# Substitutions in an antibody Fv directed at a HigA family antidote protein

The target is the HigA family addiction module antidote protein from Chitinophagaceae.

Target sequence: MKTANDITPTHIFHPGVVLGEEIEYRKLTRRSVAKDMGISATVLSEIISGRRNITTATAIKIESALGINALFFLNMQVRYEYYKAKEQMKKTAA

Starting Fv, numbered sequentially along each chain: VH: EVQLLESGGGLVRPGGSLRLSCAASEFTLNKYAMVWVRQAPGKGLEWVSAIRKPSGRTYYADSVKSRFTISRDNSKNTLYLQMNSLRAEDTAVYYCARDEGAGNPDKHLWGRGTLVTVSS VL: QSVLTQPPSVSAAPGQKVAVSCSGSSSNIGKYSVSWYQQLPGTAPKLLIYDNSKRPSGIPDRFSGSKSGTSATLGITGLQTGDEADYYCGTYEKSLNTKVFGGGTRLTVL

In silico complex, binder last:
Amino acid sequence: MKTANDITPTHIFHPGVVLGEEIEYRKLTRRSVAKDMGISATVLSEIISGRRNITTATAIKIESALGINALFFLNMQVRYEYYKAKEQMKKTAA
Amino acid sequence: EVQLLESGGGLVRPGGSLRLSCAASEFTLNKYAMVWVRQAPGKGLEWVSAIRKPSGRTYYADSVKSRFTISRDNSKNTLYLQMNSLRAEDTAVYYCARDEGAGNPDKHLWGRGTLVTVSS
Amino acid sequence: QSVLTQPPSVSAAPGQKVAVSCSGSSSNIGKYSVSWYQQLPGTAPKLLIYDNSKRPSGIPDRFSGSKSGTSATLGITGLQTGDEADYYCGTYEKSLNTKVFGGGTRLTVL
């Protein structure tokens, strides 16, 4: 499923935050989702906290576990990195 | 006390607009996923829209997509549902509800509802 | 059309017991936890059962829930006239990426 909204990017969240929201909304535990993805609960927690980026392999594992198209998370990862880089360039512009 | 109170319902002609409000008391609204659920007269419950936390991403049932917009104002601790291009089939009592993750029943809370009537 | 199927009505006498079924599929009940809601006449729905079988505080143990395969059941024993209400099951539906409700069951206590 894709969201049908046009949320402006005034608050740029790591895509792991959105993954955590989806897990909670579906009333699943992180432990059960990590098992379905074939990763450790620690790795999943790192993704949700934003300490670990979502790779292509991870996005495919999320799709297998939750049925969310892998490109959904990959596009968010790219947007996150883009806006974070733009924000840092804005702070260092002279 | 912890509660949700909807307002803004009323009578409107087809094609019109209304904005529903849902005021939260004694809890911080943006710490919870919030939903709108509606119930047409004599019918069952239908999920309408949700806003997740903390990202604020919004989700809609296909029947209302592009016409309804869920939002929240954290400074007023209030959830909104902007309803545009209203149709007769949108006639319902609209409930806001606090929806939460697995295993936390004390986080489920419904408002009393507000009636929207769309009549030609 | 609801993806979760409930009988439209059930009835039983005071003191008796009743079961309300909720039939779904592997994309909903088969994968996700089921909640049950009670809606008394003229009121908002109230959470009755969560996580398939657990009761929120304040819900008496004569209300019970269970799940088997792709079906869920709400059980009510010791029926009281105050139990006359509509009962809805709810769960997540993977193919719609959203929560869904059953069509509701009207309980009449005769």

All structures and binding changes described here are computed predictions, not measurements.

## 1. Heavy T58I

Heavy T58I is a predicted loss for binding. Heavy Thr58, in CDR-H2, has no persistent contact with the target, and the mutant cannot be placed on the target with confidence, so the contacts do not explain the result. Replacing a hydroxyl with a larger hydrocarbon group may disturb the neighboring loop residues that do reach the target. Thr58 is retained.

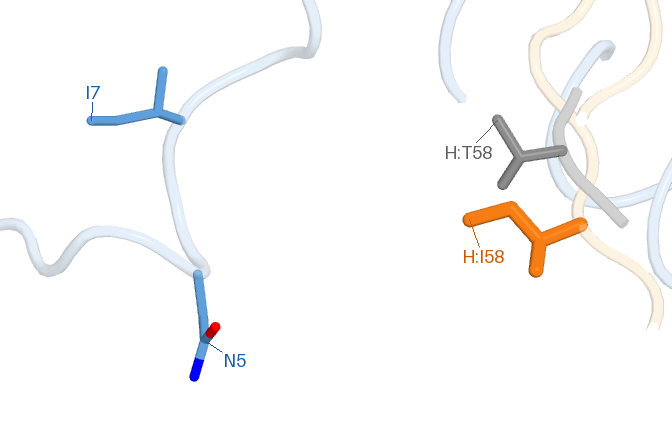
Heavy T58I near target Asn5 and Ile7, with the old side chain in gray, the new one in orange and target residues in blue. Here and below, any dashes link polar atoms that lie close in one sampled model; the discussion ignores those that don't recur across predictions.

## 2. Light Y92A

After light Y92A, the binder is expected to bind far more loosely. In the parent sequence, this CDR-L3 tyrosine hydrogen-bonds to target Glu22 and Arg26 and lies against target Tyr25 and Arg26. Alanine lacks both the ring and the hydroxyl, and no reliable binding mode emerges for the mutant. Either loss could contribute, since the substitution does not separate them. Tyr92 stays.

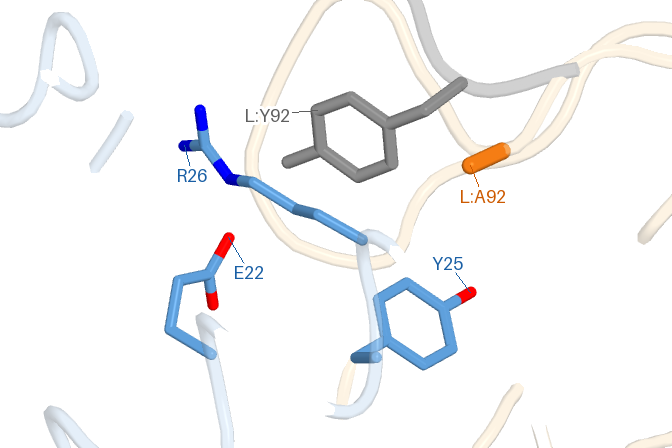
Light Y92A laid onto the parent pose, with target Glu22, Tyr25 and Arg26.

## 3. Light Y92N

The binder bearing light Y92N is predicted to engage the target less tightly than the parent sequence does. Asparagine can form hydrogen bonds, but it is probably too short to span target Glu22, Tyr25 and Arg26 as tyrosine does. The mutant's own contacts are uncertain, although polarity alone appears insufficient here. The substitution is not kept.

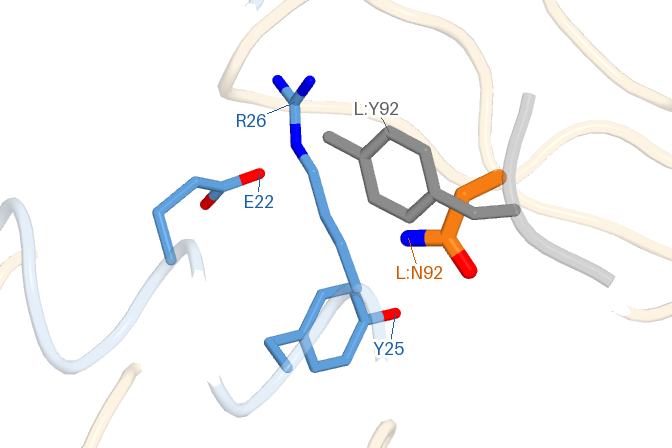
Light Y92N beside target Glu22, Tyr25 and Arg26.

## 4. Heavy R57Y

For the heavy R57Y mutant, computed affinity stays about level with that of the parent sequence. Heavy Arg57, in CDR-H2, rests against target Val18 and Phe72, whereas tyrosine keeps only the Phe72 contact. This hydrophobic patch seems to accept either an aromatic ring or the long arginine side chain.

Elsewhere, heavy Tyr59 gains a hydrogen bond to target Glu22, light Asp51 forms a salt bridge with target Lys27, and light Lys94 meets target Gly67. The heavy chain loses the Trp47 hydrogen bond to target Tyr25, the Arg52 packing against target Glu21 and the Lys53 salt bridge to target Glu24. These changes plausibly cancel, and Arg57 is retained.

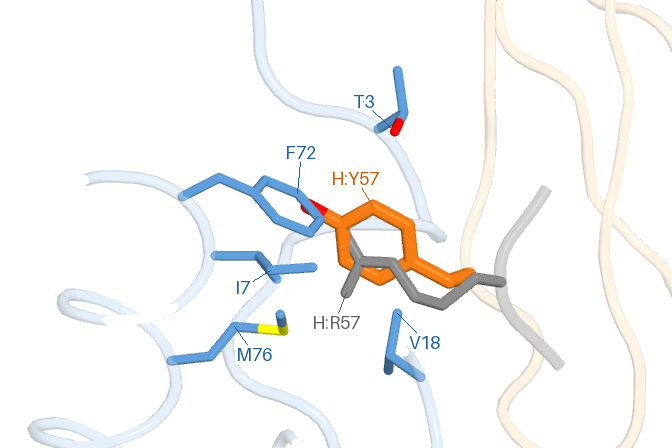
Heavy R57Y among target residues including Val18, Phe72 and Met76.

## 5. Light Y92P

With light Y92P in place, the binder is predicted to underperform the parent sequence by a wide margin. Proline has no aromatic face to lay against target Tyr25 and Arg26 and no hydroxyl for hydrogen bonding. It also restricts the backbone and could distort CDR-L3, though the modelled complex is too uncertain to show this. The parent sequence is unchanged.

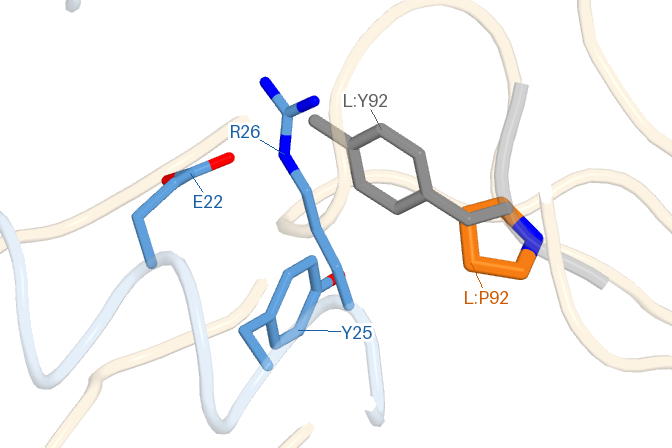
Light Y92P superimposed on the parent pose, with target Glu22, Tyr25 and Arg26.

## 6. Light T98A

The light T98A mutant shows essentially unchanged predicted binding. Neither threonine nor alanine makes a lasting target contact at this CDR-L3 position, although the flanking light Asn97 and Lys99 both do. The threonine side chain therefore seems to contribute little. The substitution is not carried forward.

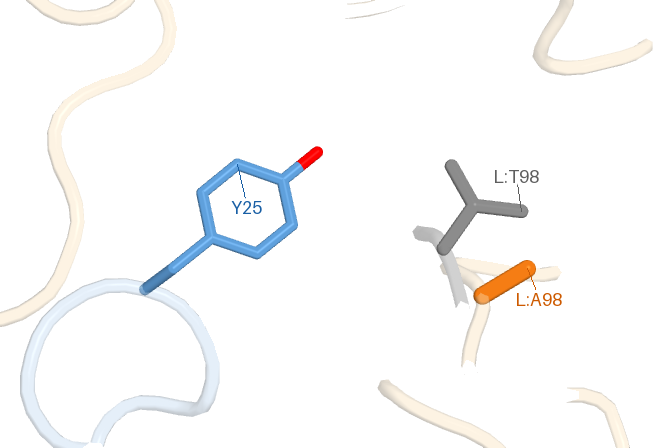
Light T98A with target Tyr25.

## 7. Light Y92S

Light Y92S is a large predicted loss for binding. Serine preserves a hydroxyl but holds it close to the backbone, probably out of reach of target Glu22 and Arg26, and no dependable pose is obtained. Together with the alanine, asparagine and proline mutants, this suggests that the position needs the bulk and reach of the ring lying against target Tyr25 and Arg26. Tyr92 is kept.

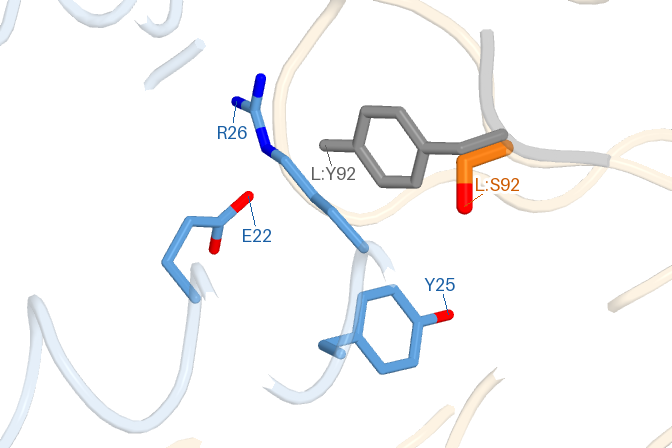
Light Y92S placed on the parent pose, with target Glu22, Tyr25 and Arg26.

## 8. Heavy S55L

After heavy S55L, the binder is expected to bind more loosely. Heavy Ser55, in CDR-H2, touches target Phe13 and hydrogen-bonds to target Glu21 through both backbone and side chain. Leucine might seem a good partner for phenylalanine, but it removes the hydroxyl and adds bulk beside a carboxylate. That is the likely cost, although the mutant's placement is unresolved. Ser55 remains.

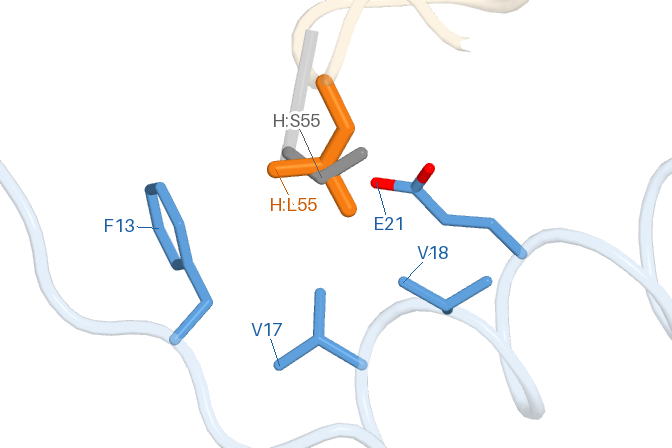
Heavy S55L with target Phe13, Val17, Val18 and Glu21.

## 9. Heavy A102G

The binder bearing heavy A102G is predicted to engage the target about as tightly as the parent sequence does. Heavy Ala102, in CDR-H3, only grazes target Glu24 and Lys27, and glycine brushes Glu24 alone.

The pose shifts, so that target Lys27 gains a salt bridge with light Asp51 and no longer sits close to the like charge of light Lys99. Meanwhile, heavy Trp47 loses its hydrogen bond to target Tyr25, and heavy Arg52 its packing against target Glu21. The exchange appears even, and Ala102 is retained.

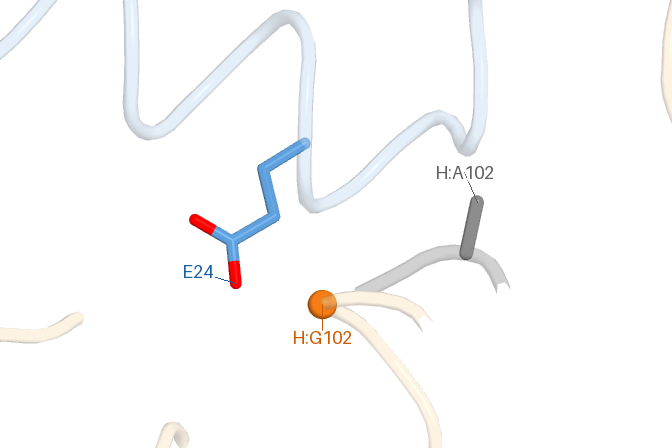
Heavy A102G near target Glu24, with the parent binder laid onto the mutant's pose.

## 10. Light S33Q

For the light S33Q mutant, modelled affinity stays roughly level. Light Ser33, in CDR-L1, scarcely reaches target Lys27, while the longer glutamine lies against it. That lysine also gains a hydrogen bond to the backbone of heavy Gly101 and a salt bridge with light Asp51, and is relieved of the nearby charge of light Lys99. Heavy Trp47 loses its hydrogen bond to target Tyr25. Extra contacts around this loop lysine seem to be worth little overall, and the substitution is not adopted.

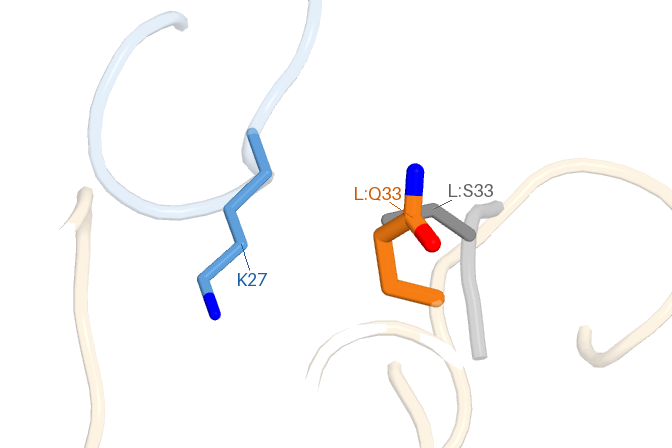
Light S33Q beside target Lys27.

## 11. Heavy R52E

With heavy R52E in place, the binder is predicted to fall far short of the parent sequence. Heavy Arg52, in CDR-H2, forms a salt bridge with target Glu22 and lies along target Glu21 and Tyr25. The mutant has no trustworthy pose, but charge reversal would put a carboxylate beside these glutamates, making repulsion a likely cause. The substitution is discarded.

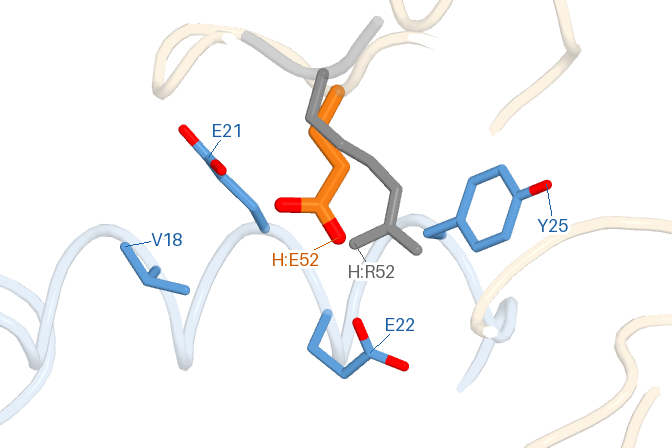
Heavy R52E laid onto the parent pose, with target Val18, Glu21, Glu22 and Tyr25.

## 12. Heavy P54R

The heavy P54R mutant shows better predicted binding. Heavy Pro54, in CDR-H2, sits against target Phe13, Val17 and Glu21. Arginine keeps the Val17 contact and adds a backbone hydrogen bond to Glu21. Proline has no amide hydrogen to donate, so the benefit may come from the backbone as much as from the new side chain.

Heavy Tyr59 and Asp99 also gain hydrogen bonds to target Glu22 and Tyr25, respectively. Heavy Trp47 loses its bond to target Tyr25, and heavy Ser55 its packing against target Phe13. This mutant becomes the parent sequence.

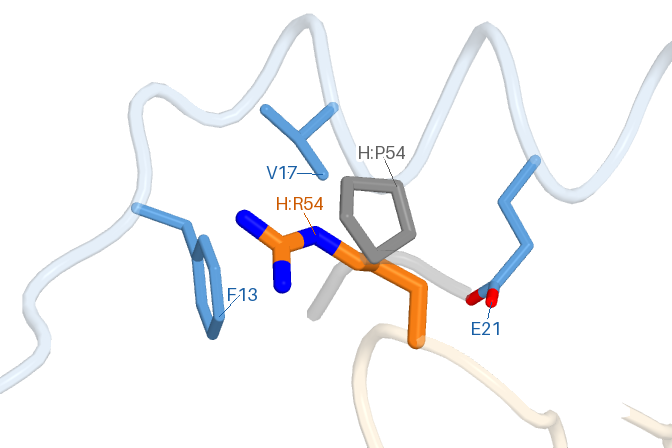
Heavy P54R with target Phe13, Val17 and Glu21.

## 13. Heavy R52M

Heavy R52M, added to P54R, is a predicted gain for binding. Methionine gives up the salt bridge to target Glu22 but preserves the packing against target Glu21 and Tyr25. The pose shifts, bringing heavy Trp47 and Tyr59 against target Tyr25 and heavy Arg57 against target Val18. Heavy Asp99 loses its contacts with target Tyr25, and light Tyr92 its hydrogen bond to target Arg26.

A more hydrophobic enclosure of target Tyr25 plausibly outweighs the lost polar contacts. Read alongside R52E, this suggests that the position can do without a positive charge but tolerates a negative one poorly. Heavy R52M+P54R becomes the parent sequence.

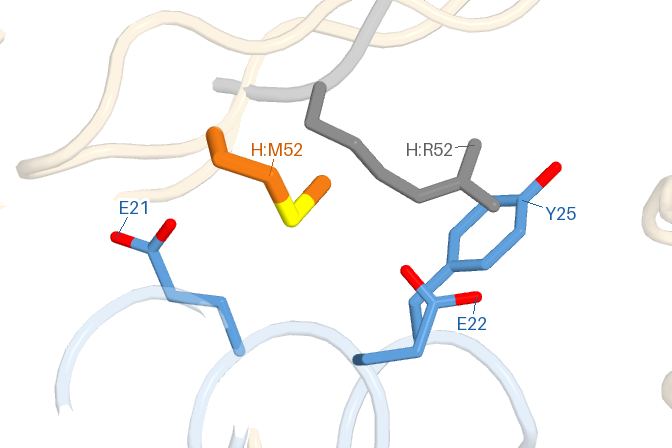
Heavy R52M with target Glu21, Glu22 and Tyr25.

## 14. Heavy S55R

After heavy S55R, the binder is expected to bind much more loosely. In the current parent sequence, heavy Ser55 again touches target Phe13 and holds target Glu21 through backbone and hydroxyl. Arginine could in principle pair with that glutamate, yet no convincing complex is found. Since leucine also fares poorly, the site probably calls for a small hydrogen-bonding side chain. Ser55 is retained.

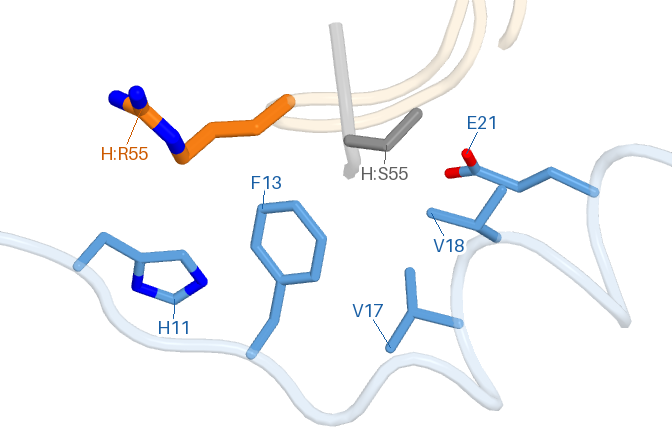
Heavy S55R superimposed on the parent pose, with target His11, Phe13, Val17, Val18 and Glu21.

## 15. Heavy K53H

The binder bearing heavy K53H is predicted to engage the target less tightly than the parent sequence does. Heavy Lys53, in CDR-H2, pairs with target Glu24 in the starting design but now only skims target Glu21. Histidine lies against Glu21 and hydrogen-bonds to it through backbone and side chain. Heavy Arg54 also gains packing against target Phe13 and Glu21, and heavy Arg57 a salt bridge with target Glu22.

In return, heavy Arg57 leaves target Val18, and light Asn97 loses its backbone hydrogen bond to target Tyr25. These losses may matter more than the gains, but the contacts do not clearly account for the outcome. Lys53 is kept.

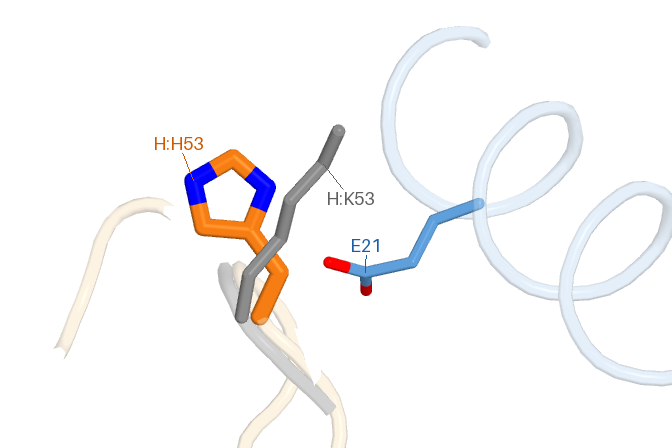
Heavy K53H beside target Glu21, with the parent binder laid onto the mutant's pose.

## Final design and target preferences

The best design carries heavy R52M+P54R. It is predicted to bind far better than the starting Fv, with moderate confidence in the modelled interface.

Final sequence: VH: EVQLLESGGGLVRPGGSLRLSCAASEFTLNKYAMVWVRQAPGKGLEWVSAIMKRSGRTYYADSVKSRFTISRDNSKNTLYLQMNSLRAEDTAVYYCARDEGAGNPDKHLWGRGTLVTVSS VL: QSVLTQPPSVSAAPGQKVAVSCSGSSSNIGKYSVSWYQQLPGTAPKLLIYDNSKRPSGIPDRFSGSKSGTSATLGITGLQTGDEADYYCGTYEKSLNTKVFGGGTRLTVL

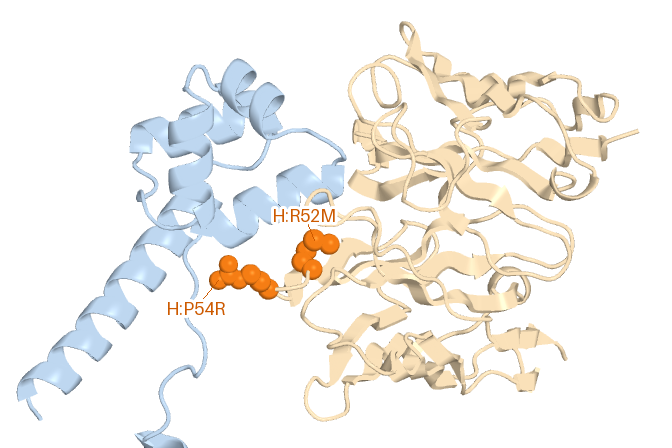
The final complex, with the target in pale blue, the binder in pale orange and the heavy R52M+P54R side chains as orange spheres.

The predictions favor a binder that surrounds target Tyr25 with aromatic and aliphatic groups, here heavy Trp47, Met52 and Tyr59 together with light Tyr92 and the hydrocarbon stem of light Lys99. Light position 92 prefers tyrosine to every replacement tried, probably for its ring, since its packing persists in the final design while its hydrogen bonds do not. Heavy position 52 does best with flexible, uncharged methionine, which is tested only alongside Arg54.

On the same helix, target Glu21 is best served by backbone hydrogen bonds from heavy positions 54 and 55 and by the hydroxyl of Ser55. This favors arginine over proline at 54 and a small polar residue at 55. The patch at target Val18 and Phe72 accepts arginine or tyrosine at heavy position 57, while added contacts to target Lys27 bring no clear predicted benefit.

The predictions disfavor a negative charge at heavy 52, bulky side chains at heavy 55 and small nonaromatic residues at light 92. For less evident reasons, they also disfavor histidine at heavy 53 and isoleucine at heavy 58.